# Nanobody substitutions at a helix-and-loop site of a Thiodiazotropha protein

An arginine projects from a helix of the target, a carrier domain-containing protein from Thiodiazotropha, placing a positive charge near a hydrophobic patch and a polar loop. A nanobody (VHH) is modelled against this site. All structures and outcomes here come from computational prediction, and none is measured in the laboratory.

Target sequence: MKGSTDTQFKLELKKMIVDECRLDDFDPQDIKDDEYLAGPEARFGLDSIDMLQVIVTIKNRYGVHIQNDAESREILATINNLADHLRPE

Starting nanobody sequence: QVQLQESGGGSVQAGGSLRLSCVASGSTSRIIIMDWYRQAPGKQRELVAGINLLGWTKYGDFVKGRFTISRDNAKNTVYLQMDSLKPEDTAVYYCAAAFELWFDGEPDYWGHGTQVTVSS

Structure prediction before any mutation:
Amino acid sequence: MKGSTDTQFKLELKKMIVDECRLDDFDPQDIKDDEYLAGPEARFGLDSIDMLQVIVTIKNRYGVHIQNDAESREILATINNLADHLRPE
Amino acid sequence: QVQLQESGGGSVQAGGSLRLSCVASGSTSRIIIMDWYRQAPGKQRELVAGINLLGWTKYGDFVKGRFTISRDNAKNTVYLQMDSLKPEDTAVYYCAAAFELWFDGEPDYWGHGTQVTVSS
Repeated sequence: MKGSTDTQFKLELKKMIVDECRLDDFDPQDIKDDEYLAGPEARFGLDSIDMLQVIVTIKNRYGVHIQNDAESREILATINNLADHLRPE
Repeated sequence: QVQLQESGGGSVQAGGSLRLSCVASGSTSRIIIMDWYRQAPGKQRELVAGINLLGWTKYGDFVKGRFTISRDNAKNTVYLQMDSLKPEDTAVYYCAAAFELWFDGEPDYWGHGTQVTVSS
């Protein structure tokens, strides 16, 4: 099952983002699957330390290594992008 | 609030090697990228190499495999191994530090530089 079609898996990822980035004011269920997680169009205010922590947590929990700058921007753009990278099928 | 101290510069003949070091001190907890830049007389400062806390690296096109950046996070130290040196590598080499994860920003702090001179 492709990760972006798995609602429960995507909720797990949203909980991870809220926890790692200390987004106390956000209910994970209110994060949209296709909204930007970071950058000027995102509503979350994540900085480079937050994104670093997310990348490390992805490695530790899922065994997936995000390997370079260009890859990281694509994979971490939205919950859907991240879910599909972690579960491509 | 961050101080960067370069060492390891000097004079060497073409084909030789040098290893540069840079130690960061002060308020170092926010440093994510450490870089090496160089500036030759009459030229603009240019990126030589950068490395972040994840071990991701970037090299200037002129490096062509001759230089290797590495990092010891426990010591807040970055290294530049410079092999197969050419006279055109003669420059002041500057350590720099940045608070950004990705390599598309400007350094936040600069060192004083260390001279590298390569003679034919």

Numbering is sequential along each chain and follows no antibody scheme. Each trial is compared with the parent, the best design up to that point.

## CDR3 and the surface around target Arg73

Trial 1 makes K58N+E100F+L101F+W102F. Binder Lys58 has no persistent contact, Glu100 grazes target Ser48, and Leu101 rests on Ser48 and Met51. Binder Trp102 lies against target Met51, Asp69 and Arg73 and hydrogen-bonds to Asp69 and Ser72. The predicted consequence for complex formation is a loss. No reliable pose emerges, and the cost cannot be assigned to any one substitution.

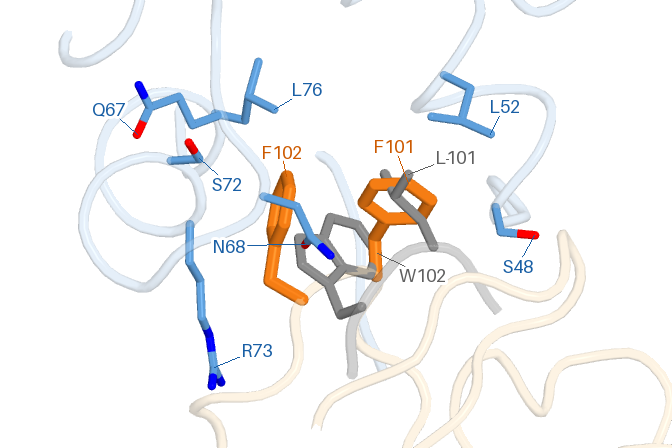
W102F and L101F near target Ser48, Leu52, Ser72 and Arg73, with old side chains gray, new ones orange and target residues blue. Only one of the repeated predictions is pictured each time, with dashes for its possible hydrogen bonds; the text goes by what most predictions agree on, which may be fewer bonds.

Trial 2, W102F+D104T, replaces the same tryptophan along with binder Asp104, which forms a salt bridge with target Arg73. In the prediction, the mutant looks like a step backward, and its placement is uncertain. Removing both the indole hydrogen-bond donor and the negative charge may be costly when the rest of the binder is unchanged.

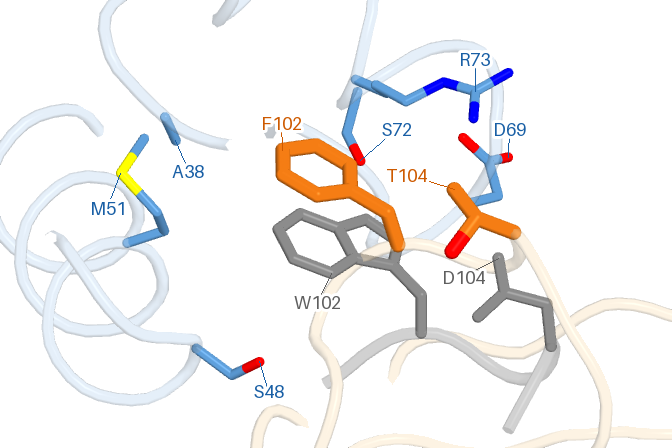
W102F+D104T beside target Met51, Asp69, Ser72 and Arg73.

Trial 3, L54F+F103R, enlarges CDR2 residue Leu54, which contacts target Leu52 and Ile55, and puts a charge at binder position 103, where phenylalanine only brushes target Asp69. Predicted binding suffers, with no dependable pose. A rigid ring at 54 may crowd the target helix, although its effect is not isolated.

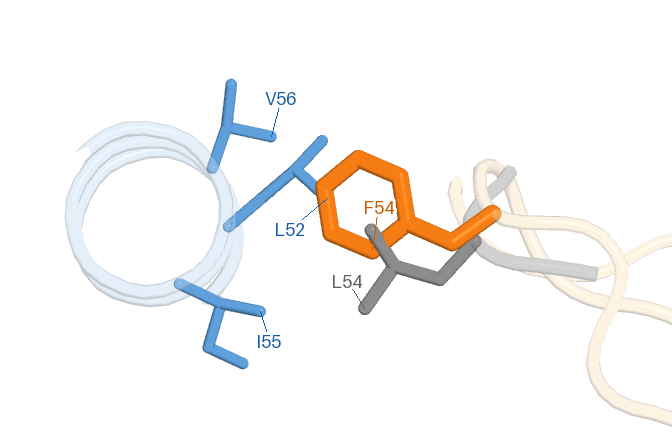
L54F laid onto the parent's pose, with target Leu52, Ile55 and Val56.

Trial 4 makes L101H+F103I. Binder Leu101 touches target Met51 and hydrogen-bonds through its backbone to Ser48, while binder Phe103 is peripheral. The computed consequence is a large loss, and the new contacts are unresolved. A polar imidazole is plausibly a poor replacement for leucine beside a methionine.

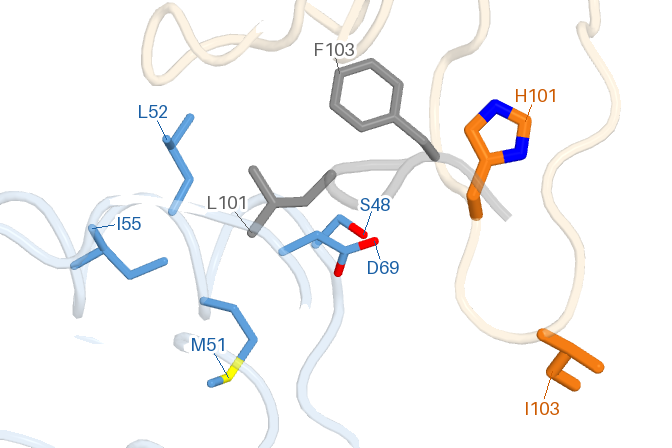
L101H+F103I laid onto the parent's pose, with target Ser48, Met51, Leu52, Ile55 and Asp69.

Trial 5, E100F+L101S, alters the binder's marginal Glu100 and its neighbouring leucine, both next to target Ser48. The modelled mutant looks like a setback and cannot be placed with confidence. Serine keeps the backbone groups of leucine but little of its nonpolar surface, which suggests that the side chain matters here.

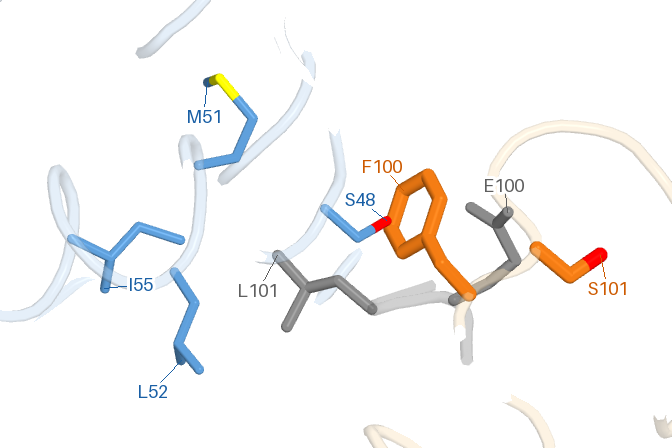
E100F+L101S laid onto the parent's pose, with target Ser48, Met51, Leu52 and Ile55.

Trial 6, W102L+D104Y, exchanges the binder's ring against target Arg73 for an aliphatic group, and its salt-bridging aspartate for a neutral ring. Binding is predicted to weaken. No clear pose is available, but leucine may lack the flat face with which an aromatic residue can lie along an arginine.

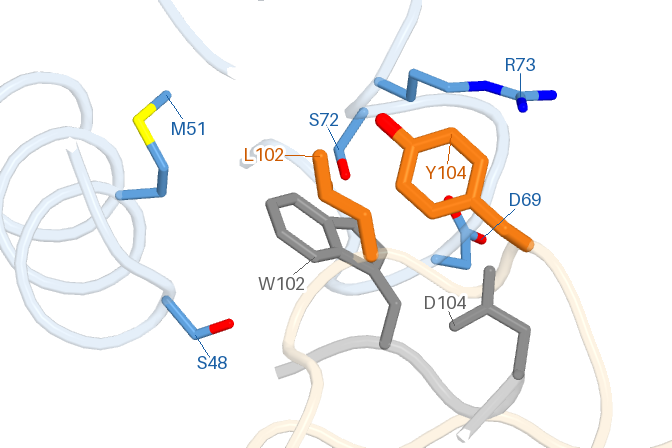
W102L+D104Y beside target Met51, Asp69, Ser72 and Arg73.

## CDR2 and the target's polar loop

Trial 7 combines I32M+W56H+L101H+W102H. Binder Ile32 in CDR1 touches target Ser48 and Ile49. Trp56 in CDR2 lies against target Ile55, Ser72 and the loop from Ile66 to Asp69, hydrogen-bonding to the backbone of Ile66 and Gln67. Binder Leu101 and Trp102 both meet target Met51. The predicted result is a large loss, without a defined pose. The histidines probably supply too little hydrophobic surface, though the individual effects cannot be separated.

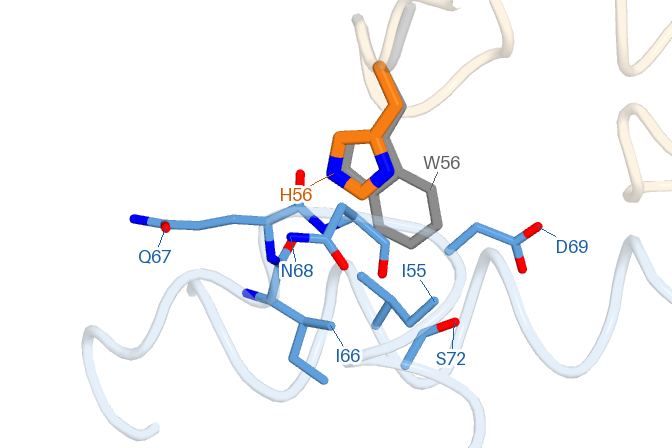
W56H laid onto the parent's pose, with target Ile55, Ile66 to Asp69, and Ser72.

Trial 8, W56F+L101P, changes the binder's loop-contacting tryptophan and the leucine whose backbone bonds to target Ser48. This mutant looks like a long step backward in the model, which finds no convincing placement. Phenylalanine has no side-chain hydrogen-bond donor, and proline removes a backbone NH while constraining CDR3. Either could contribute.

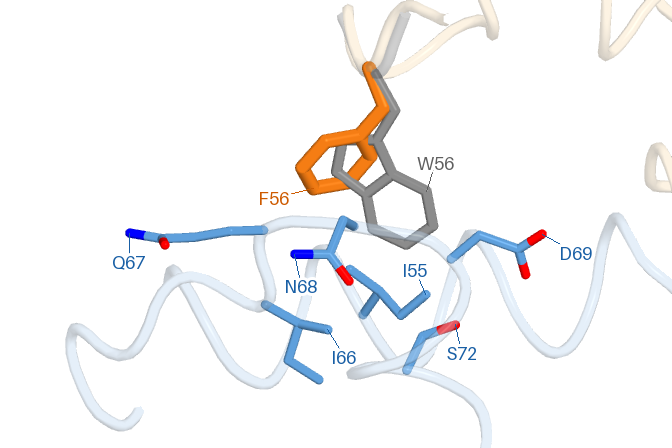
W56F laid onto the parent's pose, with target Ile55, Ile66 to Asp69, and Ser72.

## The CDR loops along the target helices

Trial 9 applies W102Y+D104E to the starting design, which is still the parent. Binder Trp102 spans target Met51, Asp69, Ser72 and Arg73, and binder Asp104 pairs with that arginine. Predicted binding improves, and both substitutions are carried forward. Tyr102 gives up the Met51 contact and the hydrogen bond to Asp69, but sits against Asp69, Ser72 and Arg73 and still bonds to Ser72. Glu104 keeps the salt bridge. A smaller ring and a longer acid may together fit better while preserving similar chemistry.

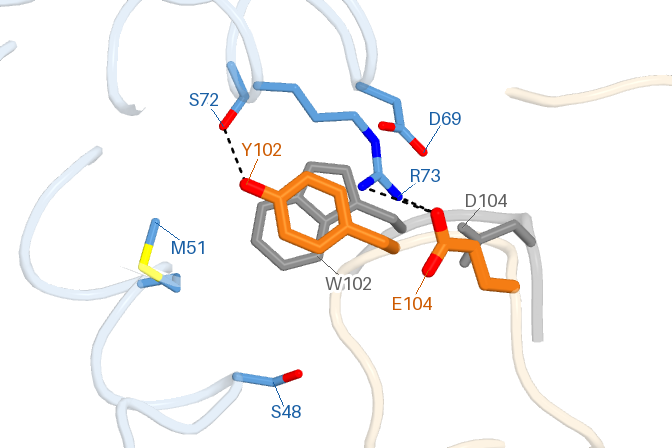
W102Y+D104E beside target Met51, Asp69, Ser72 and Arg73.

Trial 10 makes I32Y+F99Y+Y102N+F103L. Binder Ile32 contacts target Ser48 and Ile49, and Tyr102 bonds to target Ser72. Binder Phe99 and Phe103 merely skim target Ser48 and Asp69, respectively. The computed effect on complex formation is a large loss, with no trustworthy pose. Removal of the ring at 102 and crowding at 32 are both plausible causes.

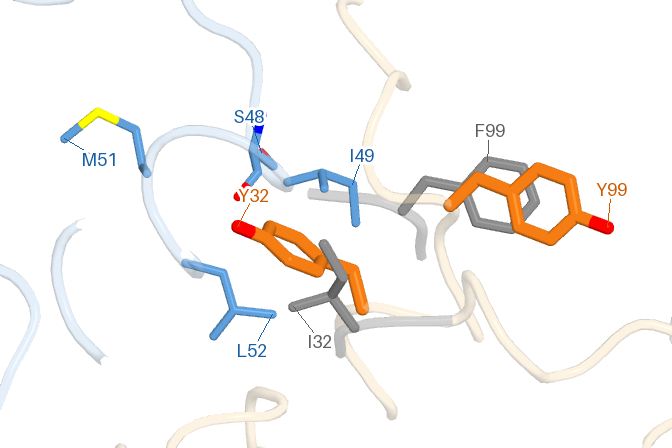
I32Y and F99Y laid onto the parent's pose, with target Ser48, Ile49, Met51 and Leu52.

Trial 11, I32F+W56K, replaces the isoleucine beside target Ile49 and the tryptophan that covers target Ile55 and the polar loop. The mutant looks much poorer in the prediction, and its contacts are undetermined. A flexible, charged lysine is unlikely to reproduce the broad packing of an indole, and a ring at 32 may again be too bulky.

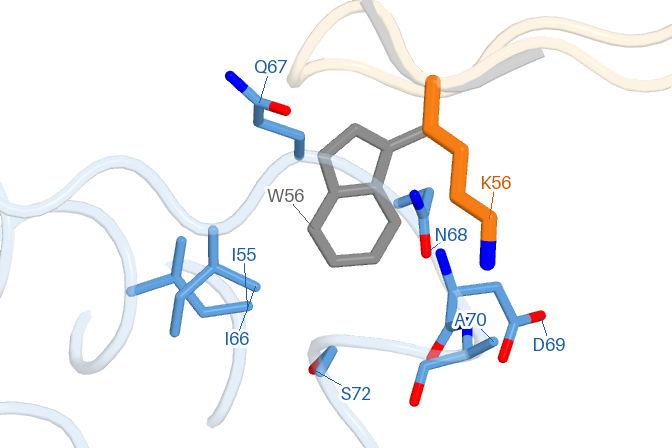
W56K laid onto the parent's pose, with target Ile55, Ile66 to Ala70, and Ser72.

Trial 12, F103R+E104T, changes binder Phe103, at the edge of target Asp69, and binder Glu104, the partner of target Arg73. Predicted binding suffers badly, and no pose is well supported. Adding a positive charge while removing the salt bridge may be unfavorable near Arg73 in this parent's arrangement.

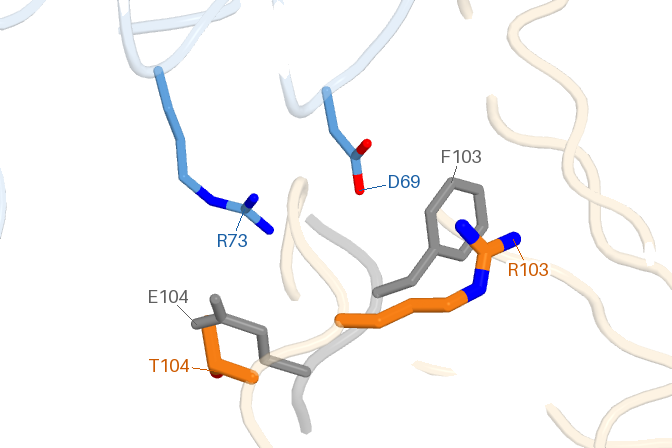
F103R+E104T beside target Asp69 and Arg73.

Trial 13, Y102F+F103R, removes the hydroxyl from the tyrosine that bonds to target Ser72 and again replaces the binder's lightly engaged Phe103. The modelled consequence is a large loss, with the orientation left uncertain. Binder Glu104 is still present, so keeping that acid is not enough to accommodate this pair.

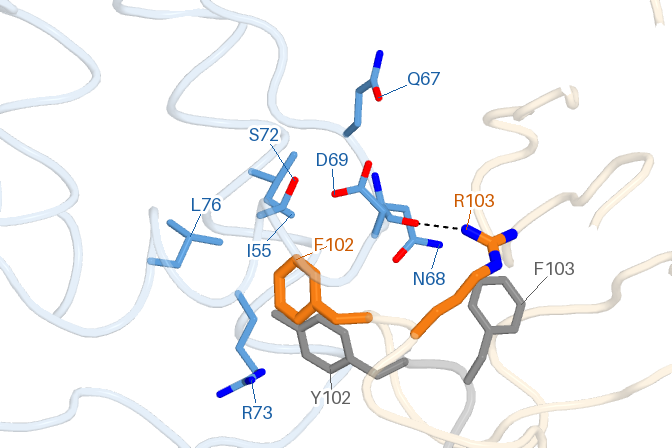
Y102F+F103R with target Ile55, Asn68, Asp69, Ser72, Arg73 and Leu76.

Trial 14 makes L54V+Y102F+F103R+E104T. In the parent, Leu54 rests on target Leu52 and Ile55, Tyr102 bonds to target Ser72, Phe103 grazes target Asp69, and Glu104 pairs with target Arg73. The mutant looks like an improvement in the prediction and becomes the parent.

The pose shifts. Val54 meets target Leu52 and Val56, and Phe102 settles among target Ile55, Asn68, Ser72, Arg73 and Leu76. Arg103 forms a backbone-to-backbone hydrogen bond with target Asn68 and a salt bridge with Asp69, while Thr104 lies against target Ala70 and Arg73. Asn68 also gains a contact from binder Ile33 and a hydrogen bond from binder Asn52. Binder Leu53 picks up target Leu52, whereas Trp56 leaves target Ile66 and loses its bonds to the loop backbone.

The CDR3 substitutions that fare badly in trials 12 and 13 thus appear to suit a different seating, in which phenylalanine reaches nonpolar partners. The shorter Val54 may permit the shift, but no variant isolates it.

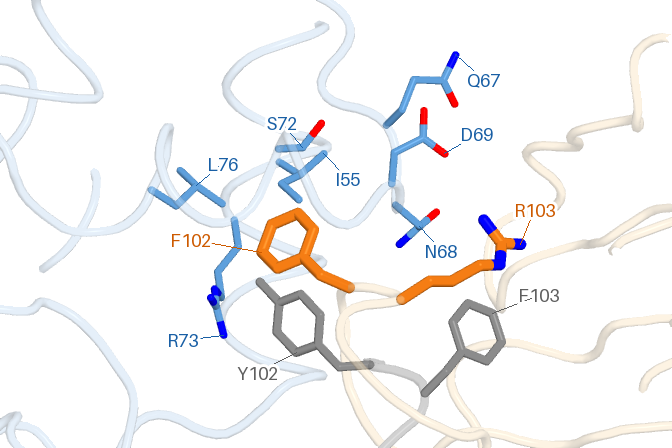
Y102F and F103R with target Ile55, Gln67, Asn68, Asp69, Ser72, Arg73 and Leu76.

## Target Asn68 and the rim of the site

Trial 15 makes T57S+E100A+L101V+R103S. Binder Thr57 and Glu100 only brush target Gln67 and Ser48, respectively. Leu101 now covers target Met51, Leu52 and Ile55, with backbone hydrogen bonds to Ser48 and Asn68, and Arg103 engages target Asn68 and Asp69. Predicted binding falls sharply, leaving no reliable pose. Valine may be too short for the hydrophobic patch, consistent with the other replacements of Leu101, although none is tested alone.

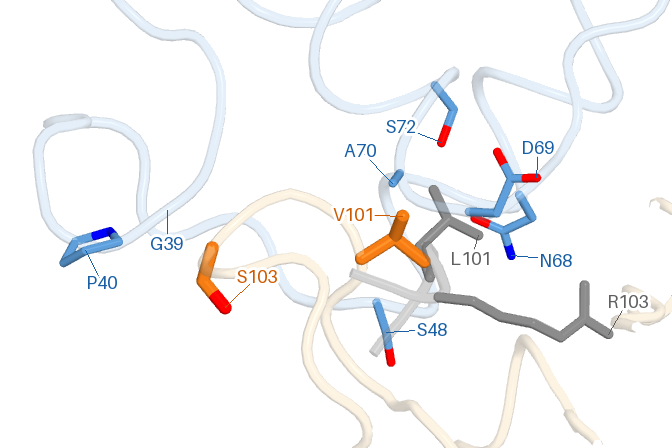
L101V and R103S with target Ser48, Asn68, Asp69, Ala70 and Ser72.

Trial 16, R30P+K58N, removes positive charge from CDR1 and CDR2. Binder Arg30 has no lasting target contact, whereas Lys58 now lies against target Asp69 in a salt bridge. The predicted consequence is a gain, and both substitutions are kept. Neither new residue contacts the target consistently. Binder Phe102 also loses target Ile55, and Arg103 loses its salt bridge to Asp69. The contacts do not explain the gain; an effect on loop conformation is possible.

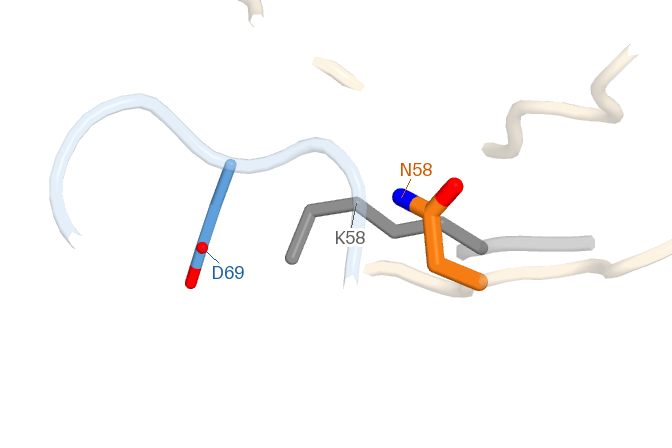
K58N beside target Asp69.

Trial 17 makes F102A+R103P. Binder Phe102 sits among target Asn68, Ser72, Arg73 and Leu76, and the backbone of Arg103 pairs with that of Asn68. The modelled mutant looks like a major step backward and has no settled placement. Alanine probably leaves the ring's space unfilled, and proline may disrupt the backbone pairing.

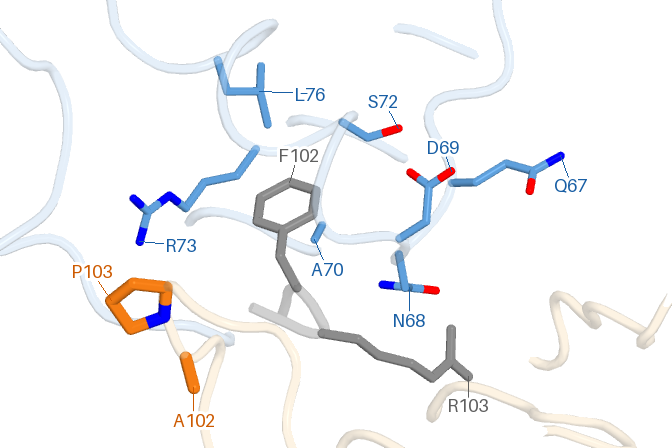
F102A+R103P laid onto the parent's pose, with target Asn68, Asp69, Ser72, Arg73 and Leu76.

Trial 18 makes W56R+T104R. Binder Trp56 now lies across target Ile55, Val56, Lys59 and His65, and Thr104 touches target Ala70 and Arg73. Binding is predicted to suffer greatly, and the new contacts cannot be assigned. Each arginine would lie near a positive target residue, Lys59 or Arg73, so repulsion may compound the loss of packing.

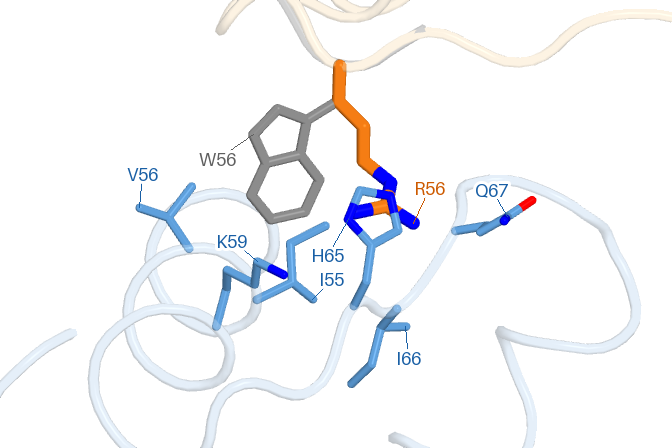
W56R laid onto the parent's pose, with target Ile55, Val56, Lys59 and His65.

## The whole interface

The best design overall comes from trial 16 and carries R30P+L54V+K58N+W102F+F103R+D104T relative to the start. Its predicted binding is far better than that of the starting nanobody, and its interface is modelled with confidence.

Final nanobody sequence: QVQLQESGGGSVQAGGSLRLSCVASGSTSPIIIMDWYRQAPGKQRELVAGINLVGWTNYGDFVKGRFTISRDNAKNTVYLQMDSLKPEDTAVYYCAAAFELFRTGEPDYWGHGTQVTVSS

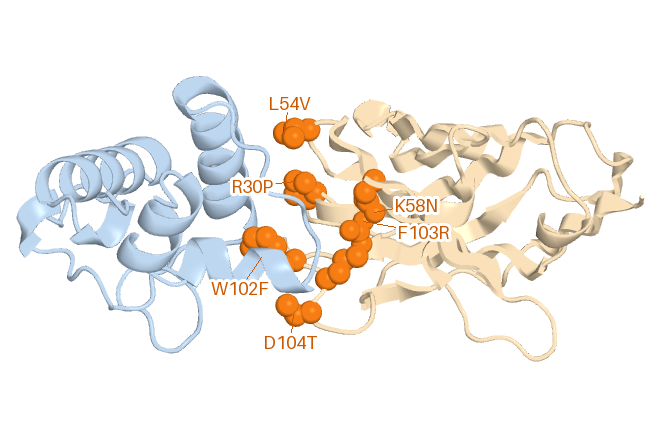
The final complex, with the target pale blue, the binder pale orange and the side chains that differ from the start as orange spheres.

The predictions favor nonpolar cover for the target's helical surface from Ser48 to Val56. Binder Ile32, Leu53, Val54 and Leu101 supply aliphatic side chains, and Trp56 adds a broad ring that reaches target Lys59 and His65. They also favor an aromatic residue at binder position 102, against target Ser72 and Arg73. Position 104 depends on the pose, with an acid pairing with Arg73 in the earlier arrangement and threonine resting against it in the later one.

In the final model, polar contacts centre on target Asn68, which hydrogen-bonds to binder Asn52 and the backbone of Leu101 and Arg103, while the backbone of binder Phe99 bonds to target Ser48. Salt bridges appear dispensable in this pose.

The predictions disfavor combinations that replace Trp56 or Leu101, remove the ring at 102, add rings at 32 or 54, or put proline at 101 or 103. Because every trial changes several residues, these preferences are inferences about combinations, and a side chain disfavored in one setting may be accommodated in another.